# Side-chain replacements in a nanobody against a MerR family regulator

The target is a MerR family transcriptional regulator from Pseudomonadota, possibly one domain of the full protein. Its site is largely helical, mixing hydrophobic patches with charged side chains.

Target sequence: MPRYTLDQLESLTGLPRRTLRYYMQIGLVDRPIGETRAAYYTDRHLEQFLRVRRLSEEGVSLERIRNLMAGGDSPVPLAPARPGAVRVLSHVHVAPGLELQVDPEQARLSPAQLRHFVQEVINLLEKNLEHH

Starting nanobody: EVQLVESGGGLVQPGGSLRLSCAASGSISGINVQAWYRQAPGKGRELVAGINSKGFLFYADSVKGRFTISRDNAKNTLYLQMNSLRPEDTAVYYCAFLRLSLLSLKLRAYWGQGTLVTVSS

Computed backbone of the complex, before any changes:
Amino acid sequence: MPRYTLDQLESLTGLPRRTLRYYMQIGLVDRPIGETRAAYYTDRHLEQFLRVRRLSEEGVSLERIRNLMAGGDSPVPLAPARPGAVRVLSHVHVAPGLELQVDPEQARLSPAQLRHFVQEVINLLEKNLEHH
Amino acid sequence: EVQLVESGGGLVQPGGSLRLSCAASGSISGINVQAWYRQAPGKGRELVAGINSKGFLFYADSVKGRFTISRDNAKNTLYLQMNSLRPEDTAVYYCAFLRLSLLSLKLRAYWGQGTLVTVSS
């Protein structure tokens, strides 16, 4: 697992050092591992900084970002199926031969979040097809 | 899915040059970081050079002025030009592409298998 300095994270994220420090100060990103001169950062810190940057670029307020980050990364346990259980799945057409199958309850997506995600997938697919 | 294949490593004398290549297959749209790491025997893997999605470049202090990272978008290939090589540059060099998942917002790292660079007289 690579170890990063704050300078490396500044370059990798494209965020100014003062912004990186601010996000840690207000709790959006974890503090570094270790103390003072032995302090270092990991891929988890890089992930957190990139999450905040992504959400901020999408226009999400810092208050909303804090709430989303505070929801944690709790794994969604896979519940065992029982006889008579009913599952409702959404099938989303992306392109000819491509569709998404989503379980809204396990994915914990609102309809607005799902629509936004699908649009991003469509945009990504179009960029890749134009590139080739 | 992204698959990375490195090439260009080998044995070289001090002061020599090598050019590493990292060919990517699969979709690289949305990649946040494209970078070279290295791992010397008995040491941790360290970042050598990188390019982020905004075009910002990073070089470790130990390689500034000697190494140049570049990318050919048409070939989906990342390069590392290594000049004025020193024995301390001896390591396995890894190409890595990092992508933040749109839905889960988890960072996924794709690694190549590594290419050995040995600098010795």

Numbering is sequential along each chain, not an antibody scheme. Every structure and binding verdict here is computed, not measured. Each variant is compared with the baseline, the best design so far.

## N32D, S104R and L107P

Do N32D in CDR1 and S104R and L107P in CDR3 improve predicted binding, or are they a liability?

Result: They are a large predicted liability, leaving no reliable bound structure. In the baseline, binder Asn32 rests on target Leu50 and Ser104 grazes target Arg51. Binder Leu107 packs against target Leu46 and Glu47, with a backbone hydrogen bond to Glu47. Proline could disrupt that arrangement, but no replacement is tested separately.

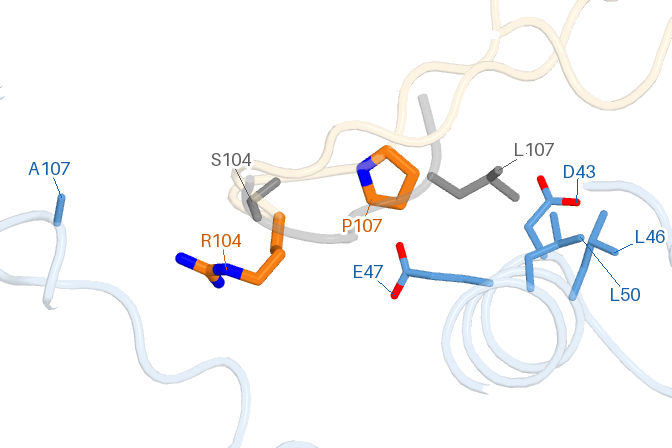
S104R and L107P laid onto the earlier pose near target Leu46, Glu47 and Leu50, with old side chains gray, new ones orange and target residues blue. Here and below, any dashes link polar atoms that lie close in one sampled model; some don't hold up in repeat predictions, and the text doesn't count them.

## S27E and L100Y

Is the variant with S27E in CDR1 and L100Y in CDR3 predicted to be better, worse or tied?

Result: Far worse, with no dependable placement on the target. Binder Ser27 has no stable contact, whereas Leu100 nestles against target Leu50, Arg51 and Arg54. Tyrosine may fit poorly there, though Glu27 could also contribute.

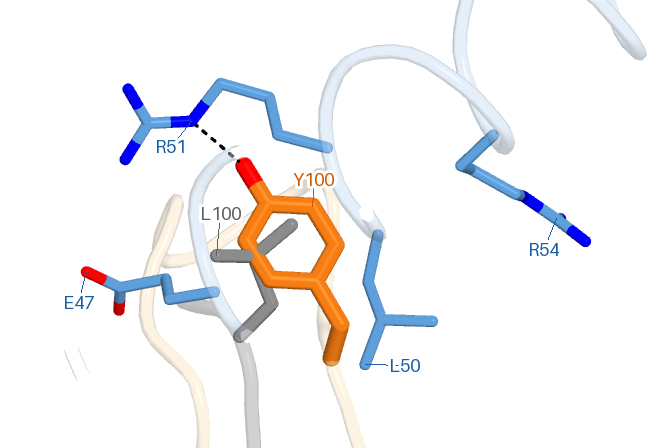
L100Y beside target Leu50, Arg51 and Arg54.

## L57I

Does the L57I variant, in CDR2, lose affinity?

Result: No, predicted affinity is preserved. Leucine and isoleucine both merely brush target Ser11, so moving the side-chain branch probably matters little. The baseline stays.

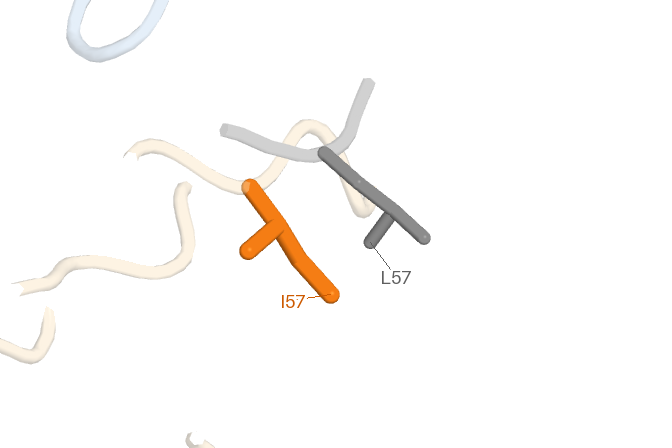
L57I, with no target residue close enough to draw.

## K54R

Does K54R in CDR2 make this nanobody a weaker binder?

Result: No, modelled binding is about unchanged. Arginine keeps the lysine's salt bridge to target Glu57 and adds packing on target Arg53, but brings like charges together. Binder Asn52 also loses its hydrogen bond to the backbone of target Leu12. These effects may cancel, and Lys54 stays.

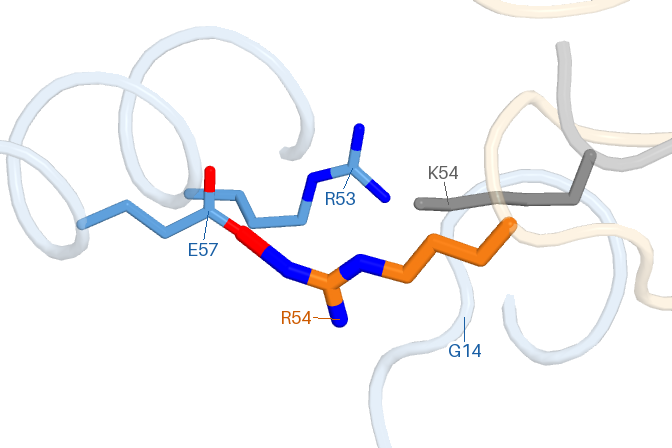
K54R near target Arg53 and Glu57.

## L100I, L102Y and S104P

Do these CDR3 replacements help predicted binding, or hurt it?

Result: They hurt it badly, and no convincing complex forms. Binder Leu102 and Ser104 only skim target Arg54 and Arg51, respectively, while Leu100 packs on both. Isoleucine's different branching may spoil that fit, or proline may distort the loop.

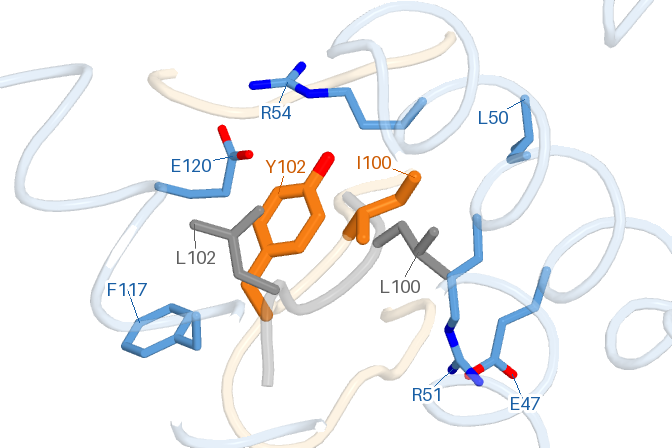
L100I and L102Y with target Leu50, Arg51, Arg54 and Phe117.

## L100R, L102F and L107Y

Which tag suits the prediction for this CDR3 variant: better, worse or tie?

Result: Worse by a wide margin, with the binding position unresolved. Both well-packed binder leucines, 100 and 107, are replaced, along with peripheral Leu102. Arg100 would bring positive charge toward target Arg51 and Arg54, and Tyr107 would add bulk beside target Leu46. Either could be costly.

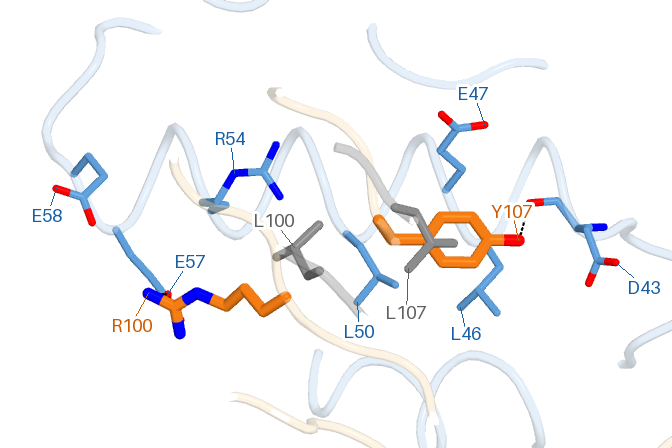
L100R and L107Y near target Leu46, Glu47, Leu50 and Arg54.

## L102W

Does L102W in CDR3 cost the nanobody affinity?

Result: No, computed affinity holds about level. Where leucine grazes target Arg54, tryptophan reaches over to pack on target Gln113. Binder Ser101 gains a backbone hydrogen bond to target Arg54, while binder Asn52 loses its bond to target Leu12. There seems to be room for a large ring, but it is not kept.

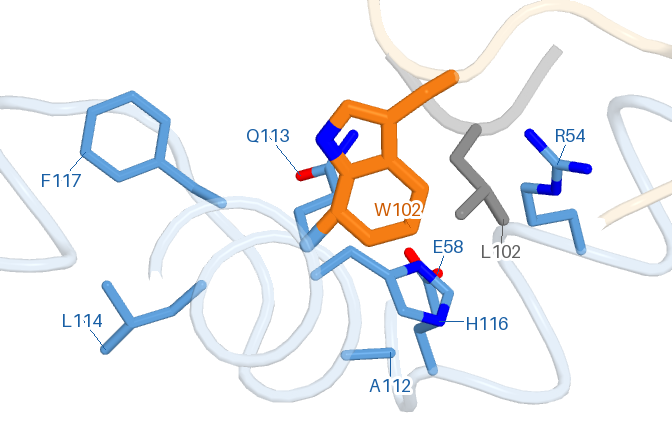
L102W among target Arg54, Gln113, His116 and Phe117.

## S29V, S104D and L107F

Do S29V in CDR1 and S104D and L107F in CDR3 weaken binding?

Result: Yes, predicted binding is much weaker, and no trustworthy pose emerges. Binder Ser29 and Ser104 make little or no contact, so suspicion falls on Leu107. Phenylalanine is also hydrophobic, but its flat ring may not suit the surface of target Leu46 and Glu47. The combination leaves this unproven.

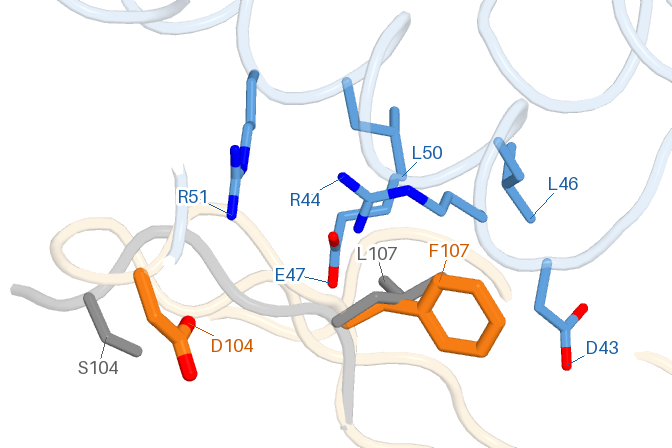
L107F and S104D overlaid on the earlier pose, near target Leu46, Glu47 and Arg51.

## G30A

Is G30A in CDR1 an improvement or a liability?

Result: Neither; it is predicted to be neutral. The position makes no lasting target contact as glycine or alanine, and the loop apparently tolerates the extra methyl group. Gly30 stays.

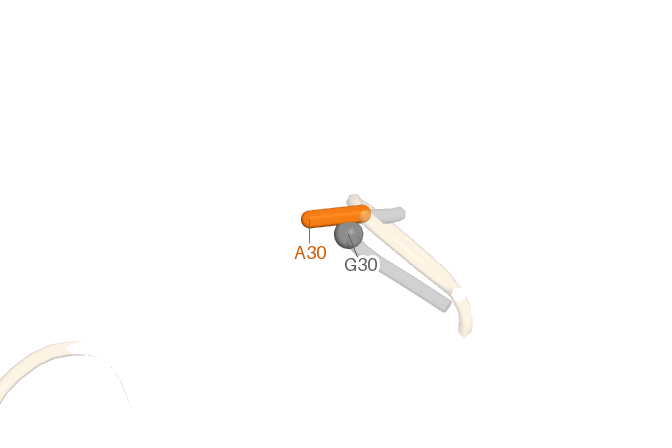
G30A, with no target residue near enough to show.

## V33I and L102Y

Does the variant with V33I in CDR1 and L102Y in CDR3 come out better, worse or tied?

Result: Better in the prediction, and it becomes the baseline. Binder Val33 packs on target Leu12, and the longer isoleucine reaches target Leu46 as well. Tyr102 lightly touches target Arg108 and Gln113 besides Arg54. Binder Asn32 and Asn52 lose packing on target Leu50 and Leu12, respectively. Fuller hydrophobic contact at 33 is a plausible cause, though neither replacement is isolated.

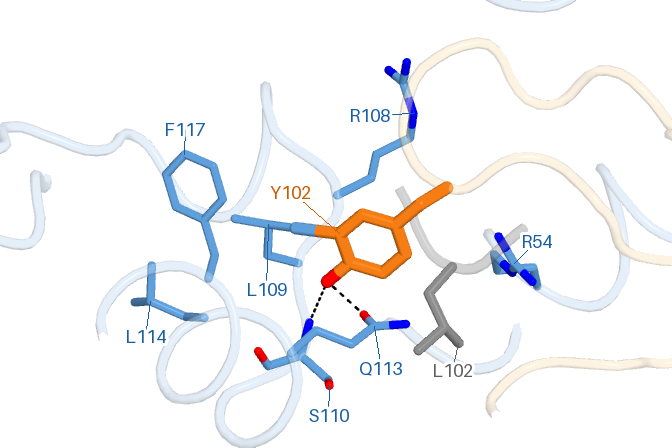
L102Y near target Arg54, Arg108 and Gln113.

## L98Y

Does the L98Y variant, in CDR3, give up affinity?

Result: No, it gains predicted affinity and is carried forward. Leucine scarcely reaches target Leu46. Tyrosine packs on target Leu46 and Asp43 and hydrogen-bonds to target Tyr4 and Asp43. A ring tipped with a hydroxyl appears well matched to this partly hydrophobic, partly polar spot.

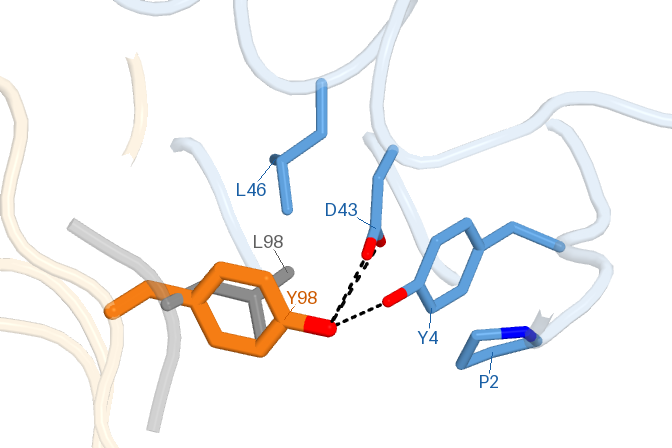
L98Y with target Tyr4, Asp43 and Leu46.

## K106R

Does K106R in CDR3 make for a weaker binder?

Result: No, expected binding stays about the same. Lysine makes glancing contact with target Glu47 and Arg51. Arginine forms a salt bridge with target Asp73 but sits near the like charge of Arg51, perhaps offsetting the benefit. The baseline keeps Lys106.

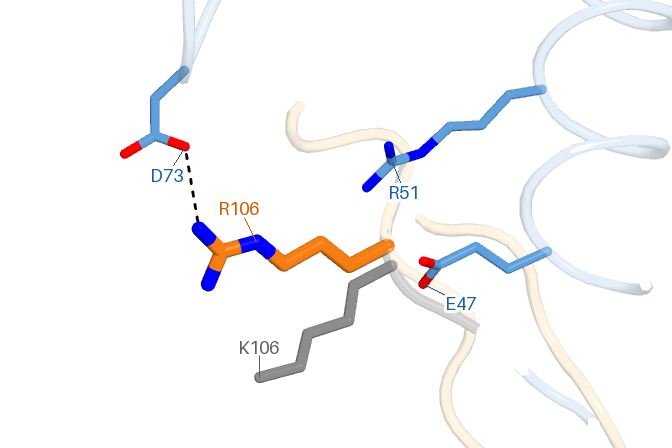
K106R near target Glu47, Arg51 and Asp73.

## K54Y, F56L and L107G

Are K54Y and F56L in CDR2 and L107G in CDR3 an asset or a liability?

Result: A severe predicted liability, with no credible docked arrangement. Tyr54 cannot keep the salt bridge to target Glu57, Leu56 removes the ring lying on target Gly14, and Gly107 has no side chain to cover target Leu46 and Glu47. Any of these might matter.

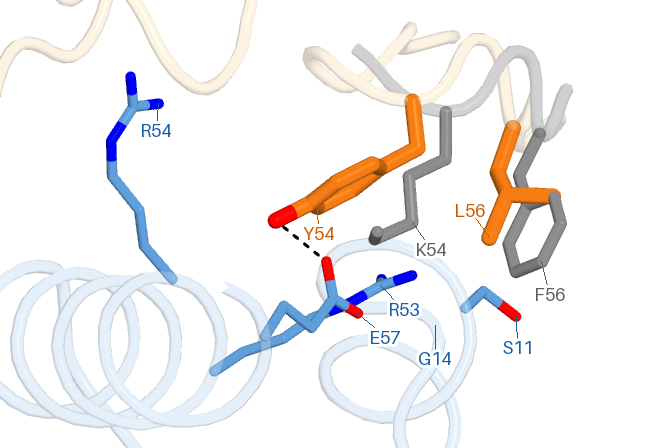
K54Y and F56L near target Gly14, Arg53 and Glu57.

## Y102R

Should the Y102R variant, in CDR3, be tagged better, worse or tie?

Result: A predicted tie. In this comparison, binder Tyr102 is modelled lying against target Arg54, Gln113 and His116. Arginine instead hydrogen-bonds to the backbone of target Ala107 and packs on target Arg108 despite their shared charge. One set of contacts seems to substitute for the other, and Tyr102 stays.

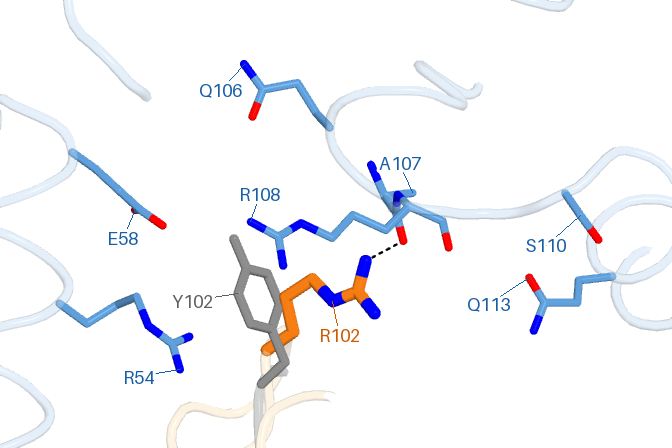
Y102R near target Arg54, Ala107, Arg108 and Gln113.

## F56Y, Y98F and L100E

Does the variant with F56Y in CDR2 and Y98F and L100E in CDR3 lose affinity?

Result: Yes, predicted affinity falls sharply, and the complex cannot be placed with confidence. Tyr56 adds a hydroxyl to the ring on target Gly14, while Phe98 lacks the one suited to bonding with target Tyr4 and Asp43. Glu100 might seem a match for target Arg51 and Arg54, but it replaces a leucine packed against them and Leu50. Burying that charge may be costly, although its share of the loss is unknown.

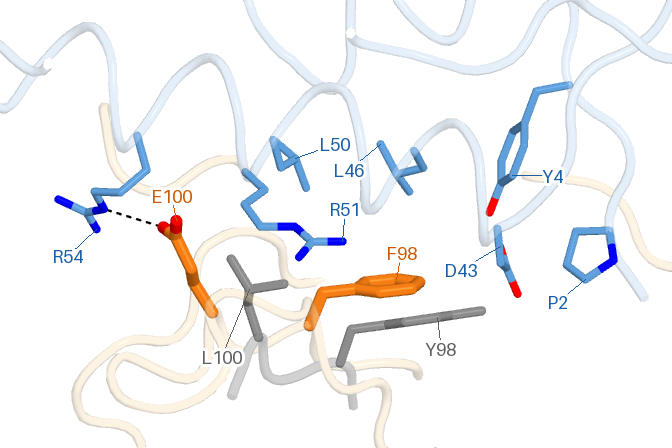
L100E and Y98F with target Tyr4, Asp43, Leu50, Arg51 and Arg54.

## N32D, F58A and K106R

Do N32D in CDR1, F58A in CDR2 and K106R in CDR3 make the nanobody a weaker binder?

Result: No, a stronger one by prediction, and all three are kept. Binder Asn32 now only brushes target Leu50 and Arg54, whereas aspartate forms salt bridges with target Arg53 and Arg54. Ala58 trades phenylalanine's packing on target Gln8 and Ser11 for contact with Leu12. Arg106 lies near the like-charged target Arg51.

Elsewhere, binder Leu57 and Leu103 gain backbone hydrogen bonds to target Ser11 and Gln113, respectively. Binder Leu105 also packs on Gln113, while binder Leu47 leaves target Leu12. K106R alone is neutral, which points toward the other replacements without separating them. The earlier loss with N32D may therefore reflect its companions.

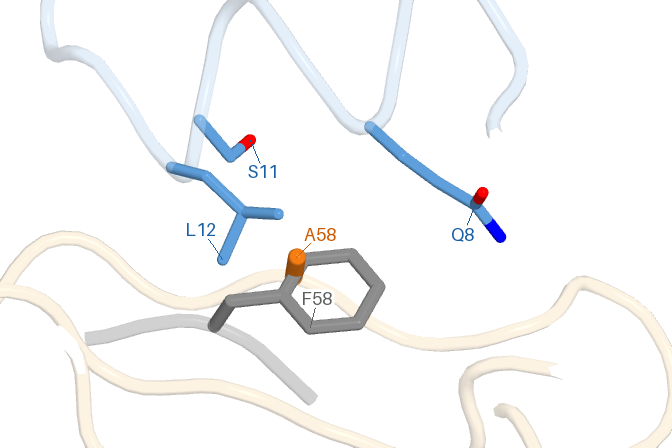
F58A beside target Gln8, Ser11 and Leu12.

## The resulting design

This variant is the overall best, carrying N32D, V33I, F58A, L98Y, L102Y and K106R. It is predicted to bind far better than the starting nanobody, with a confidently modelled interface.

Final sequence: EVQLVESGGGLVQPGGSLRLSCAASGSISGIDIQAWYRQAPGKGRELVAGINSKGFLAYADSVKGRFTISRDNAKNTLYLQMNSLRPEDTAVYYCAFYRLSYLSLRLRAYWGQGTLVTVSS

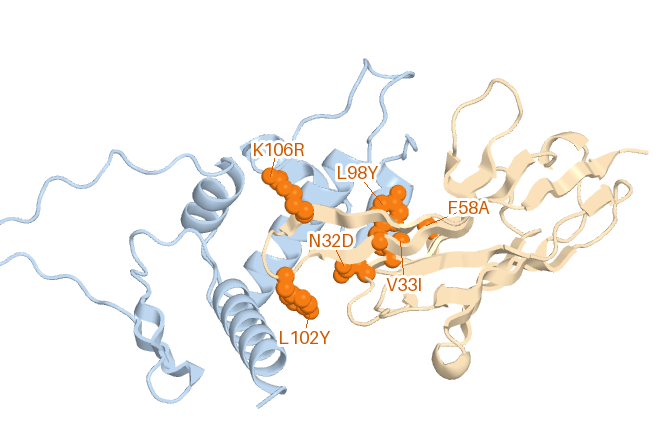
The final complex, with the target pale blue, the binder pale orange and side chains that differ from the start as orange spheres.

## What this target wants from a binder

The predictions favor leucine at binder 100, against target Leu50, Arg51 and Arg54, and at binder 107, against target Leu46 and Glu47. Every large loss involves replacing at least one of them, though always alongside other changes.

Tyrosine at binder 98 is the one individually demonstrated predicted gain, pairing ring packing with hydrogen bonds to target Tyr4 and Asp43. With less certainty, the models favor hydrophobic isoleucine at 33 between target Leu12 and Leu46, acidic aspartate at 32 facing target Arg53 and Arg54, and small alanine at 58.

Supporting contacts persist throughout the accepted designs. Framework Tyr37 and Leu47 meet target Tyr4, binder Lys54 pairs with target Glu57, binder Phe56 covers target Gly14, and binder Leu105 packs on target Arg51 and Leu55. Binder positions 30, 54, 57 and 106 accept conservative replacements, while 102 tolerates aliphatic, aromatic and basic side chains.

The predictions argue against putting rings, charges or a different branching pattern at 100, or rings, proline or glycine at 107. They also give little reason to add positive charge beside the target's arginines.